Biochemist: The target is a DUF4440 domain-containing protein from Sphingobacteriales: MKKLLILLFVAFSFTEARSAQFTSGDEDQLSSLIDSFSVAIVKKDKAWMLSHLSDACKMYEPTGNTLNRAGIIMTFTEGVYNISKSDAVNRTFKIDGADADASADFNVEGIGKVNGGEMDITGSYRFNLKFKKSDIGWQISEIVINQS

The starting minibinder is: NNPADFFFRINEYYLEIAEEEIRRFERRRDEDDDDEEEDKEYEDMLEFREELRRRERRFRRRQ

Predicted complex (target, then binder):
Amino acid sequence: MKKLLILLFVAFSFTEARSAQFTSGDEDQLSSLIDSFSVAIVKKDKAWMLSHLSDACKMYEPTGNTLNRAGIIMTFTEGVYNISKSDAVNRTFKIDGADADASADFNVEGIGKVNGGEMDITGSYRFNLKFKKSDIGWQISEIVINQS
Amino acid sequence: NNPADFFFRINEYYLEIAEEEIRRFERRRDEDDDDEEEDKEYEDMLEFREELRRRERRFRRRQ
Repeated sequence: MKKLLILLFVAFSFTEARSAQFTSGDEDQLSSLIDSFSVAIVKKDKAWMLSHLSDACKMYEPTGNTLNRAGIIMTFTEGVYNISKSDAVNRTFKIDGADADASADFNVEGIGKVNGGEMDITGSYRFNLKFKKSDIGWQISEIVINQS
Repeated sequence: NNPADFFFRINEYYLEIAEEEIRRFERRRDEDDDDEEEDKEYEDMLEFREELRRRERRFRRRQ
């Protein structure tokens, strides 16, 4: 009984160590991606978005509108969302190999363009993000914007 | 100060801006035919415009 439990514990410990190692390194990378995404939104950094949004990336607005990668870039860089401050907090991560999910509250200051004017969009928005890891690193593959 | 209202009102604006972006891409392609990244962005913008047009057609049918 004890010798069998020790063998199972060692096997489980080895498996947990491998999982923790992958999770720790990948979580830091995903956390850095969220930080730089928040910065890119404020800077309207098209080059960053071309590098870090996957080819098939989709974004869903609270109304159910779907934007593809070009639509996302247009929205953040051409002044449809004109965000002047952004801070991502309350982050959670779930990593499964080369796929990952994250959730964060984005506290933003900004204005949005509408037909006939502008609207204050300052507030907190819950982003649910999906990521895929490729040969060049982690990329965002899905963005779901929810109202807090 | 209603963010939900913004997301409803923005729908009409998306099509206008997408059309302008497409015109910009088309002018650039006339000047530079050999840019794979720009060709992909252009194709993606055309797909986005078609999705916006489909949404508009569905909305009109409900009226």

Where does it sit?

Structural biologist: Its two helices cover a target surface that includes Leu67, Met74, Val80 and Val114. Structures and outcomes alike come from prediction, with nothing measured in a lab.

Biochemist: The first round is Glu21Asp. Binder Glu21 touches target Met74, near the like-charged Glu78. How does predicted binding shift, if at all?

Structural biologist: Downward, and the model cannot place the binder reliably. Aspartate keeps the charge but may be too short to cover Met74.

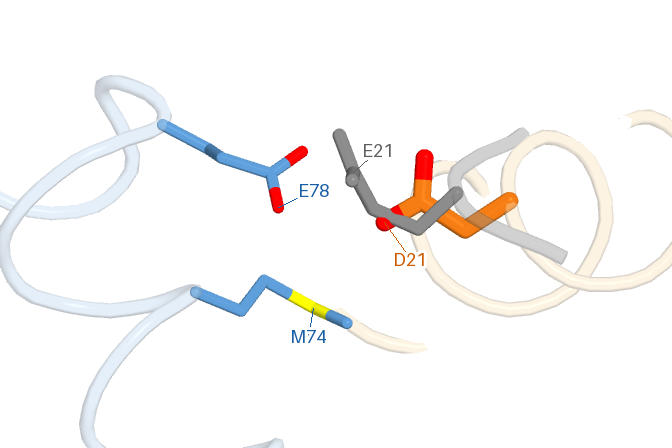
Glu21Asp near Met74 and Glu78, with the old side chain gray, the new orange and target residues blue. Dashes in these pictures mark polar contacts in a single prediction; the text counts only contacts that most of the models share.

Biochemist: Next come Ala4Ser, Arg9Asp and Tyr13Gly. Ala4 grazes target Gln147, Arg9 meets Val114 and Met119, and Tyr13 covers Val80, Lys113 and Val114. Better or worse?

Structural biologist: Predicted worse, with no dependable placement. Glycine removes a ring and may loosen the helix, though all three mutations are suspects.

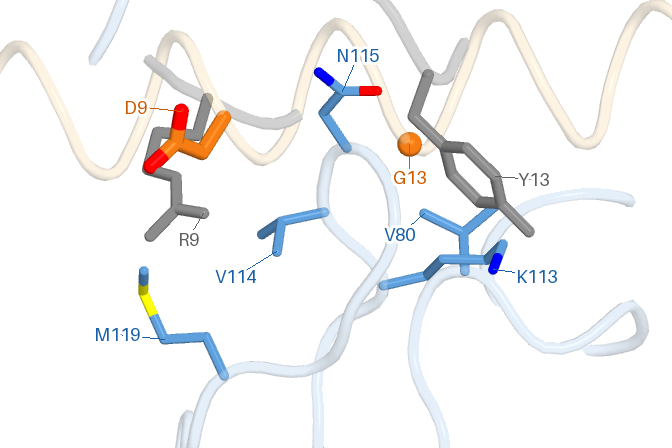
Tyr13Gly and Arg9Asp near target Val80, Val114 and Met119.

Biochemist: Would Phe7Asn, Glu12Pro and Glu16Asp help or hurt? Phe7 contacts target Glu61, Pro62, Tyr81 and Tyr125; Glu12 hydrogen-bonds to Asn115, which Glu16 brushes.

Structural biologist: They hurt the prediction badly, leaving the placement uncertain. Proline could break the first helix, and asparagine sacrifices hydrophobic surface.

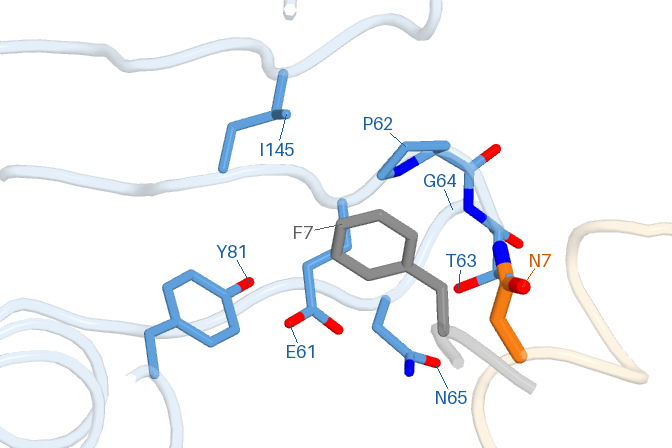
Phe7Asn, overlaid on the earlier pose, near target Glu61, Pro62 and Tyr81.

Biochemist: Phe48, on the second helix, rests against target Leu67, Gly71 and Met74. Does Phe48Ala compromise binding?

Structural biologist: Yes, severely in the model, which finds no convincing complex. The ring probably fills space beside Gly71 that a methyl cannot.

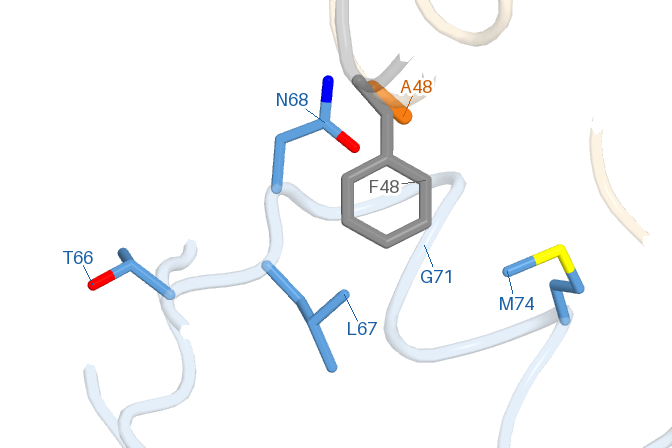
Phe48Ala near target Leu67, Gly71 and Met74.

Biochemist: Take Tyr13Glu, Tyr14Asn and Glu47Arg. Tyr13 covers the target's valines, and Glu47 skims Asn68. Tyr14 hydrogen-bonds to Glu61 and touches Leu67, Met74, Thr75 and Val80. Any shift?

Structural biologist: Predicted binding falls steeply, with no reliable pose. Polar side chains likely suit this greasy surface poorly, though no mutation is isolated.

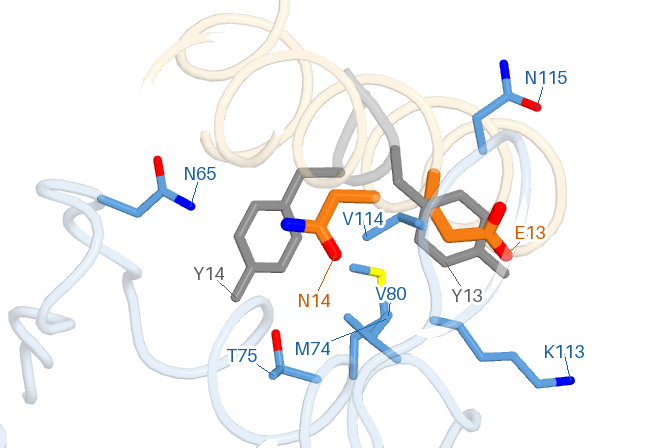
Tyr14Asn and Tyr13Glu near target Met74, Val80 and Val114.

Biochemist: Now Asp5Ile, Phe6Tyr and Tyr13Trp. Asp5 touches target Met119, Phe6 nestles among Tyr81, Gly112, Val114, Met119 and Ile121, and Tyr13 sits as before. Better or worse?

Structural biologist: Far worse by prediction, and the docking is uncertain. The added hydroxyl or the larger ring might crowd the interface.

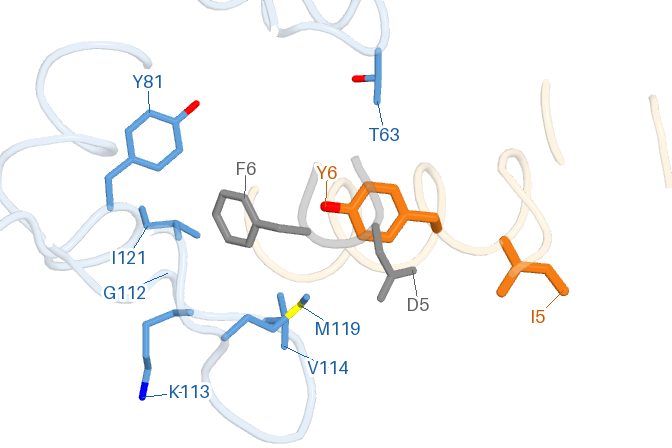
Phe6Tyr and Asp5Ile, overlaid on the earlier pose, near target Tyr81, Val114 and Met119.

Biochemist: Would Phe6Ala, Phe7Ile and Glu41Phe help or hurt? The two rings flank target Tyr81, while Glu41 salt-bridges Lys46 and touches Leu50.

Structural biologist: Neither, really, in the model. Ala6 loses steady contact and Ile7 only grazes target Thr63, but Phe41 meets Lys46, Leu50, Ala70 and Ile73. That patch may offset the losses.

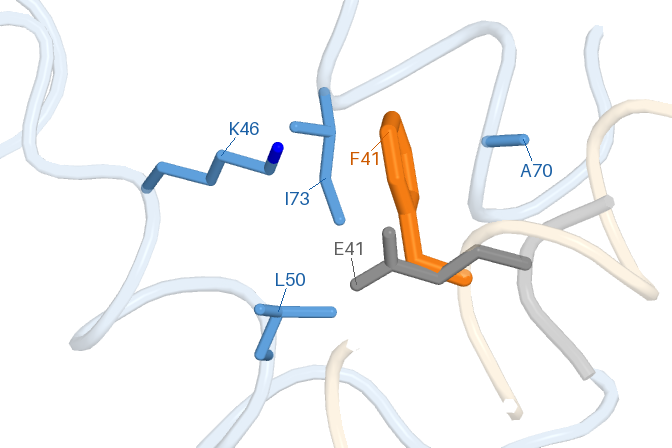
Glu41Phe near target Lys46, Leu50, Ala70 and Ile73.

Biochemist: Tyr14Phe removes the hydroxyl bonded to target Glu61, keeping the ring that meets Met74. Does it compromise binding?

Structural biologist: No, it is a large predicted improvement and becomes the best design so far. Phe14 retains Met74, Thr75 and Val80, and the pose shifts, with Phe6 trading target Tyr81 and Ile121 for Gly117 and Glu118. Perhaps the hydroxyl holds the helix in a poorer position.

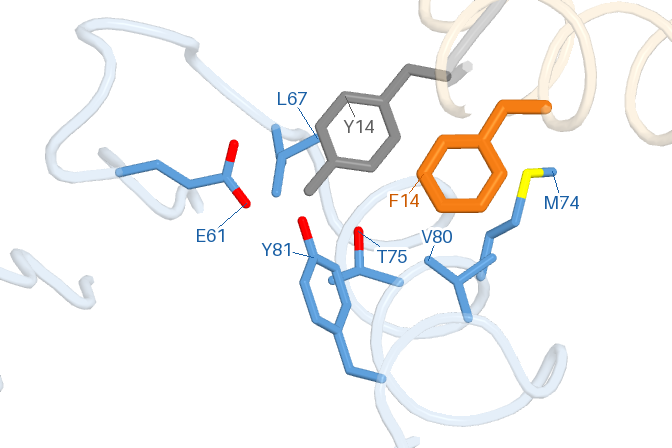
Tyr14Phe near target Glu61, Met74, Thr75 and Val80.

Biochemist: Pro3 now touches target Met119. Does Pro3Arg shift binding?

Structural biologist: Predicted binding barely moves, so proline stays. Arginine also reaches Met119, and its aliphatic stem may do the same job.

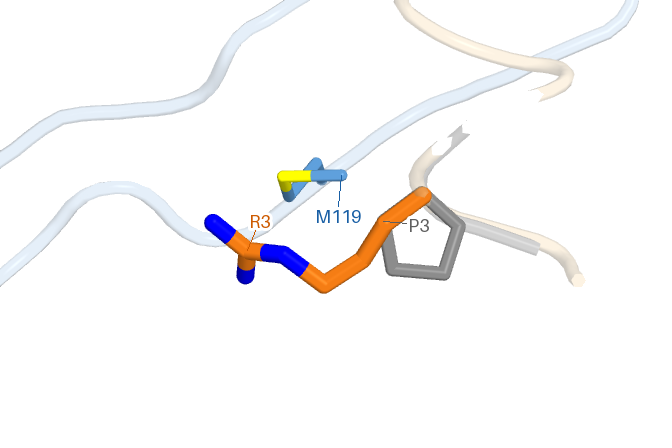
Pro3Arg beside target Met119.

Biochemist: Consider Ile10Val, Glu31Arg and Asp44Ser. Ile10 contacts target Val80, Tyr81 and Val114, Glu31 has no steady partner, and Asp44 makes a backbone hydrogen bond with Asn68. Better or worse?

Structural biologist: Predicted better, so all three are kept. Val10 still meets both valines, and Arg31 remains unpaired. Ser44 adds hydrogen bonds to target Asn68 and the Ala70 backbone, while binder Lys40 gains a salt bridge to Asp55. Smaller side chains may allow a closer fit, but the credit cannot be divided.

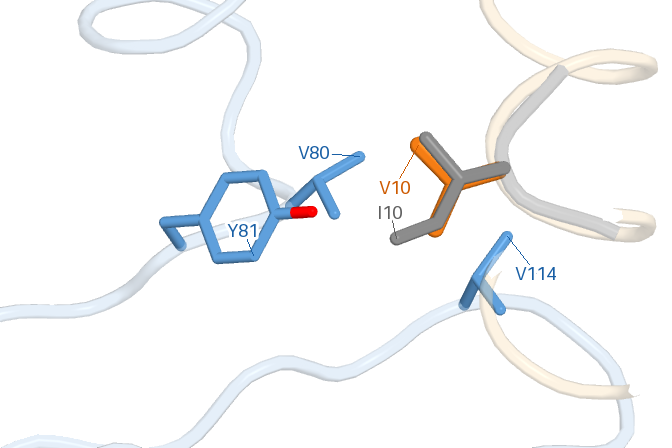
Ile10Val near target Val80, Tyr81 and Val114.

Biochemist: Would Asn2Ala, Arg9Leu and Glu51Asp help or hurt? Asn2 lacks steady contact, Arg9 lies against target Val114 and Gly116, and Glu51 brushes Thr66.

Structural biologist: Neither, the model says, so they are dropped. The contacts persist, suggesting position 9 needs no positive charge.

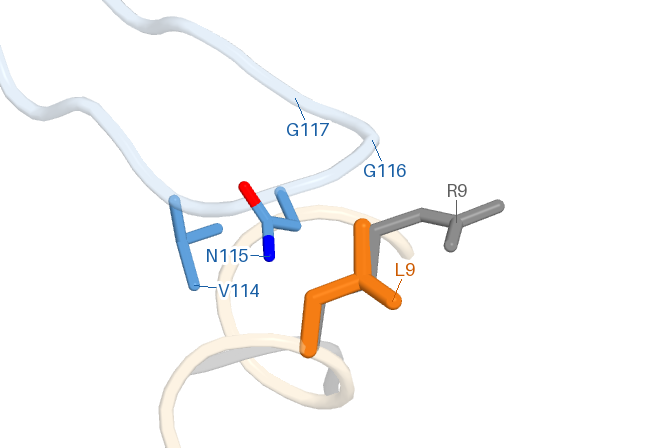
Arg9Leu near target Val114 and Gly116.

Biochemist: Do Pro3Arg, Ala18Val and Lys40Leu compromise binding? Pro3 now has no steady partner, Ala18 grazes target Met74, and Lys40 pairs with Asp55.

Structural biologist: Yes, predicted binding drops. Arg3 reaches Met119, Val18 still grazes Met74, and Leu40 loses the salt bridge. Pro3Arg alone was neutral earlier, so I suspect that lost pairing or valine's poor fit in a helix.

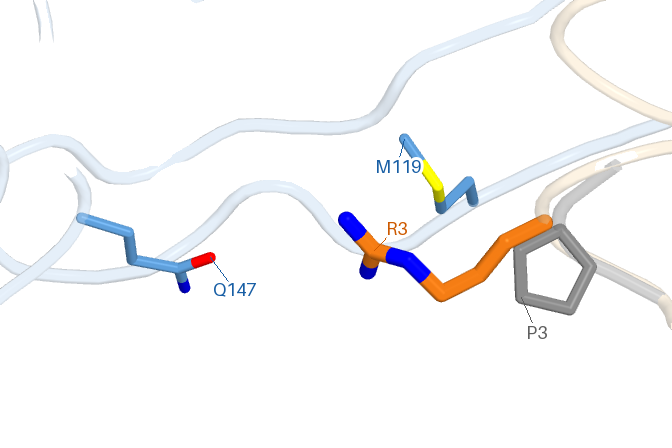
Pro3Arg near target Met119 and Gln147.

Biochemist: Asn2Ala, Arg23Ala and Arg60Leu replace residues with no lasting target contact. How does binding shift?

Structural biologist: It is predicted to stay about level. The replacements find no partners either, which probably explains it, and they are not kept.

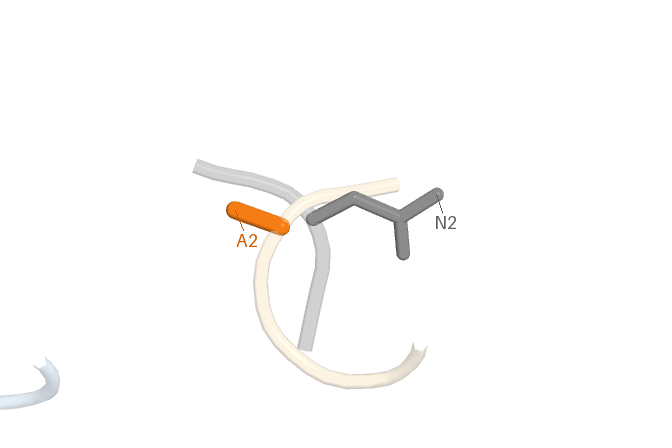
Asn2Ala, with no target residue close enough to draw.

Biochemist: Glu41 touches target Leu50. Is Glu41Arg better or worse than the best design so far?

Structural biologist: Neither; predicted binding looks about equal, and glutamate stays. Arginine keeps the Leu50 contact despite approaching the like-charged Lys46, so charge seems unimportant here.

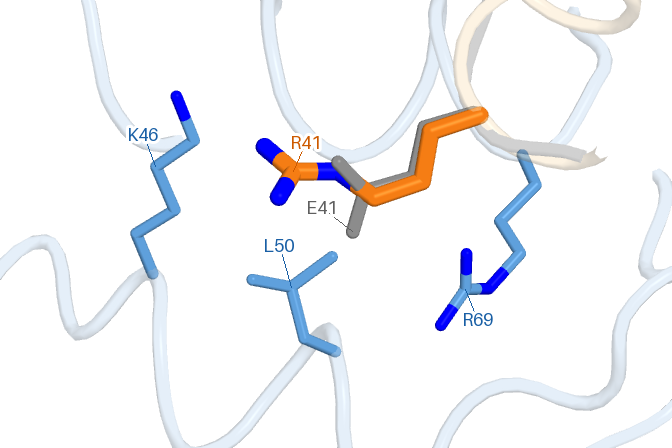
Glu41Arg near target Lys46, Leu50 and Arg69.

Biochemist: Would Ala18Trp, Phe48Tyr and Glu51Gln help or hurt? Ala18 skims target Met74, Phe48 covers Leu67, Ala70, Gly71 and Met74, and Glu51 brushes Thr66.

Structural biologist: They hurt greatly in the prediction, and no trustworthy pose emerges. Tryptophan's bulk or tyrosine's hydroxyl may not fit around Met74.

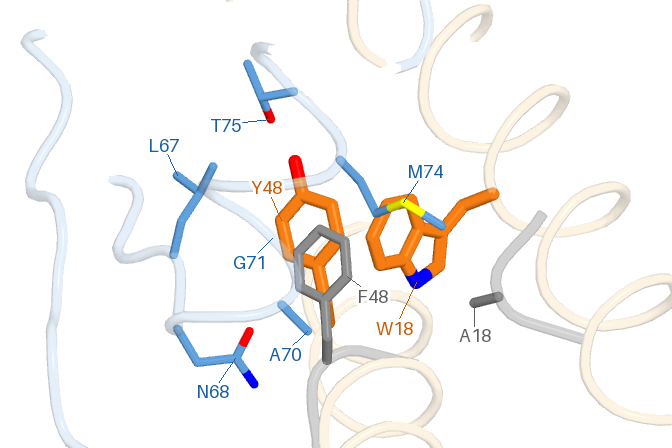
Phe48Tyr and Ala18Trp near target Leu67, Gly71 and Met74.

Biochemist: Arg27 makes no steady target contact. Does Arg27Gly compromise binding?

Structural biologist: No, it roughly matches the best design so far in the model, and is not kept. Gly27 has no partner either, and the helix apparently tolerates it.

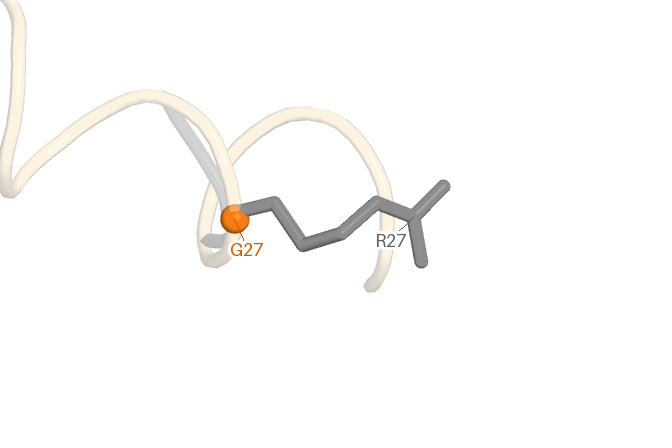
Arg27Gly, with no target residue close enough to draw.

Biochemist: Which design is best overall?

Structural biologist: The one carrying Ile10Val, Tyr14Phe, Glu31Arg and Asp44Ser, predicted to bind far better than the start, with a confidently modelled interface: NNPADFFFRVNEYFLEIAEEEIRRFERRRDRDDDDEEEDKEYESMLEFREELRRRERRFRRRQ

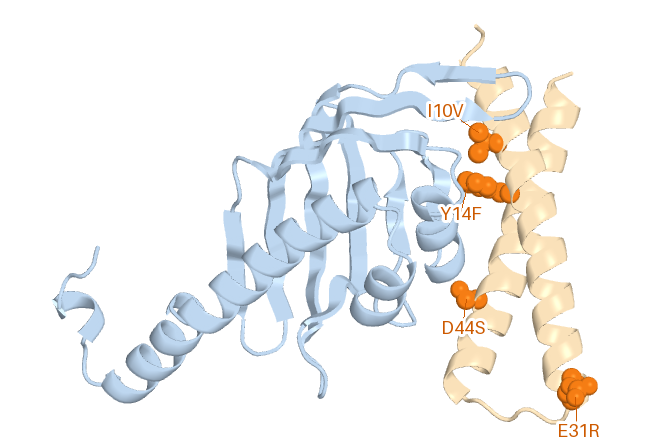
The final complex, with the target pale blue, the binder pale orange and the changed side chains as orange spheres.

Biochemist: So what does this target want?

Structural biologist: The predictions favor hydrophobic cover around target Met74 and Val80. The clearest evidence is for phenylalanine at binder positions 14 and 48, with Ile17 and Met45 alongside. Val10, Tyr13 and Phe6 cover target Val114, although Phe6 can go in a variant that also changes positions 7 and 41. At the polar edge, they favor Ser44 by target Asn68 and Lys40 by Asp55, both judged only in combinations. Binder positions 3, 27 and 41 tolerate change.

They disfavor shortening Glu21, removing the ring at 48 and keeping the hydroxyl at 14. Less certainly, they argue against replacing Tyr13, enlarging Ala18, adding hydroxyls at 6 or 48, and putting proline in the middle of the first helix.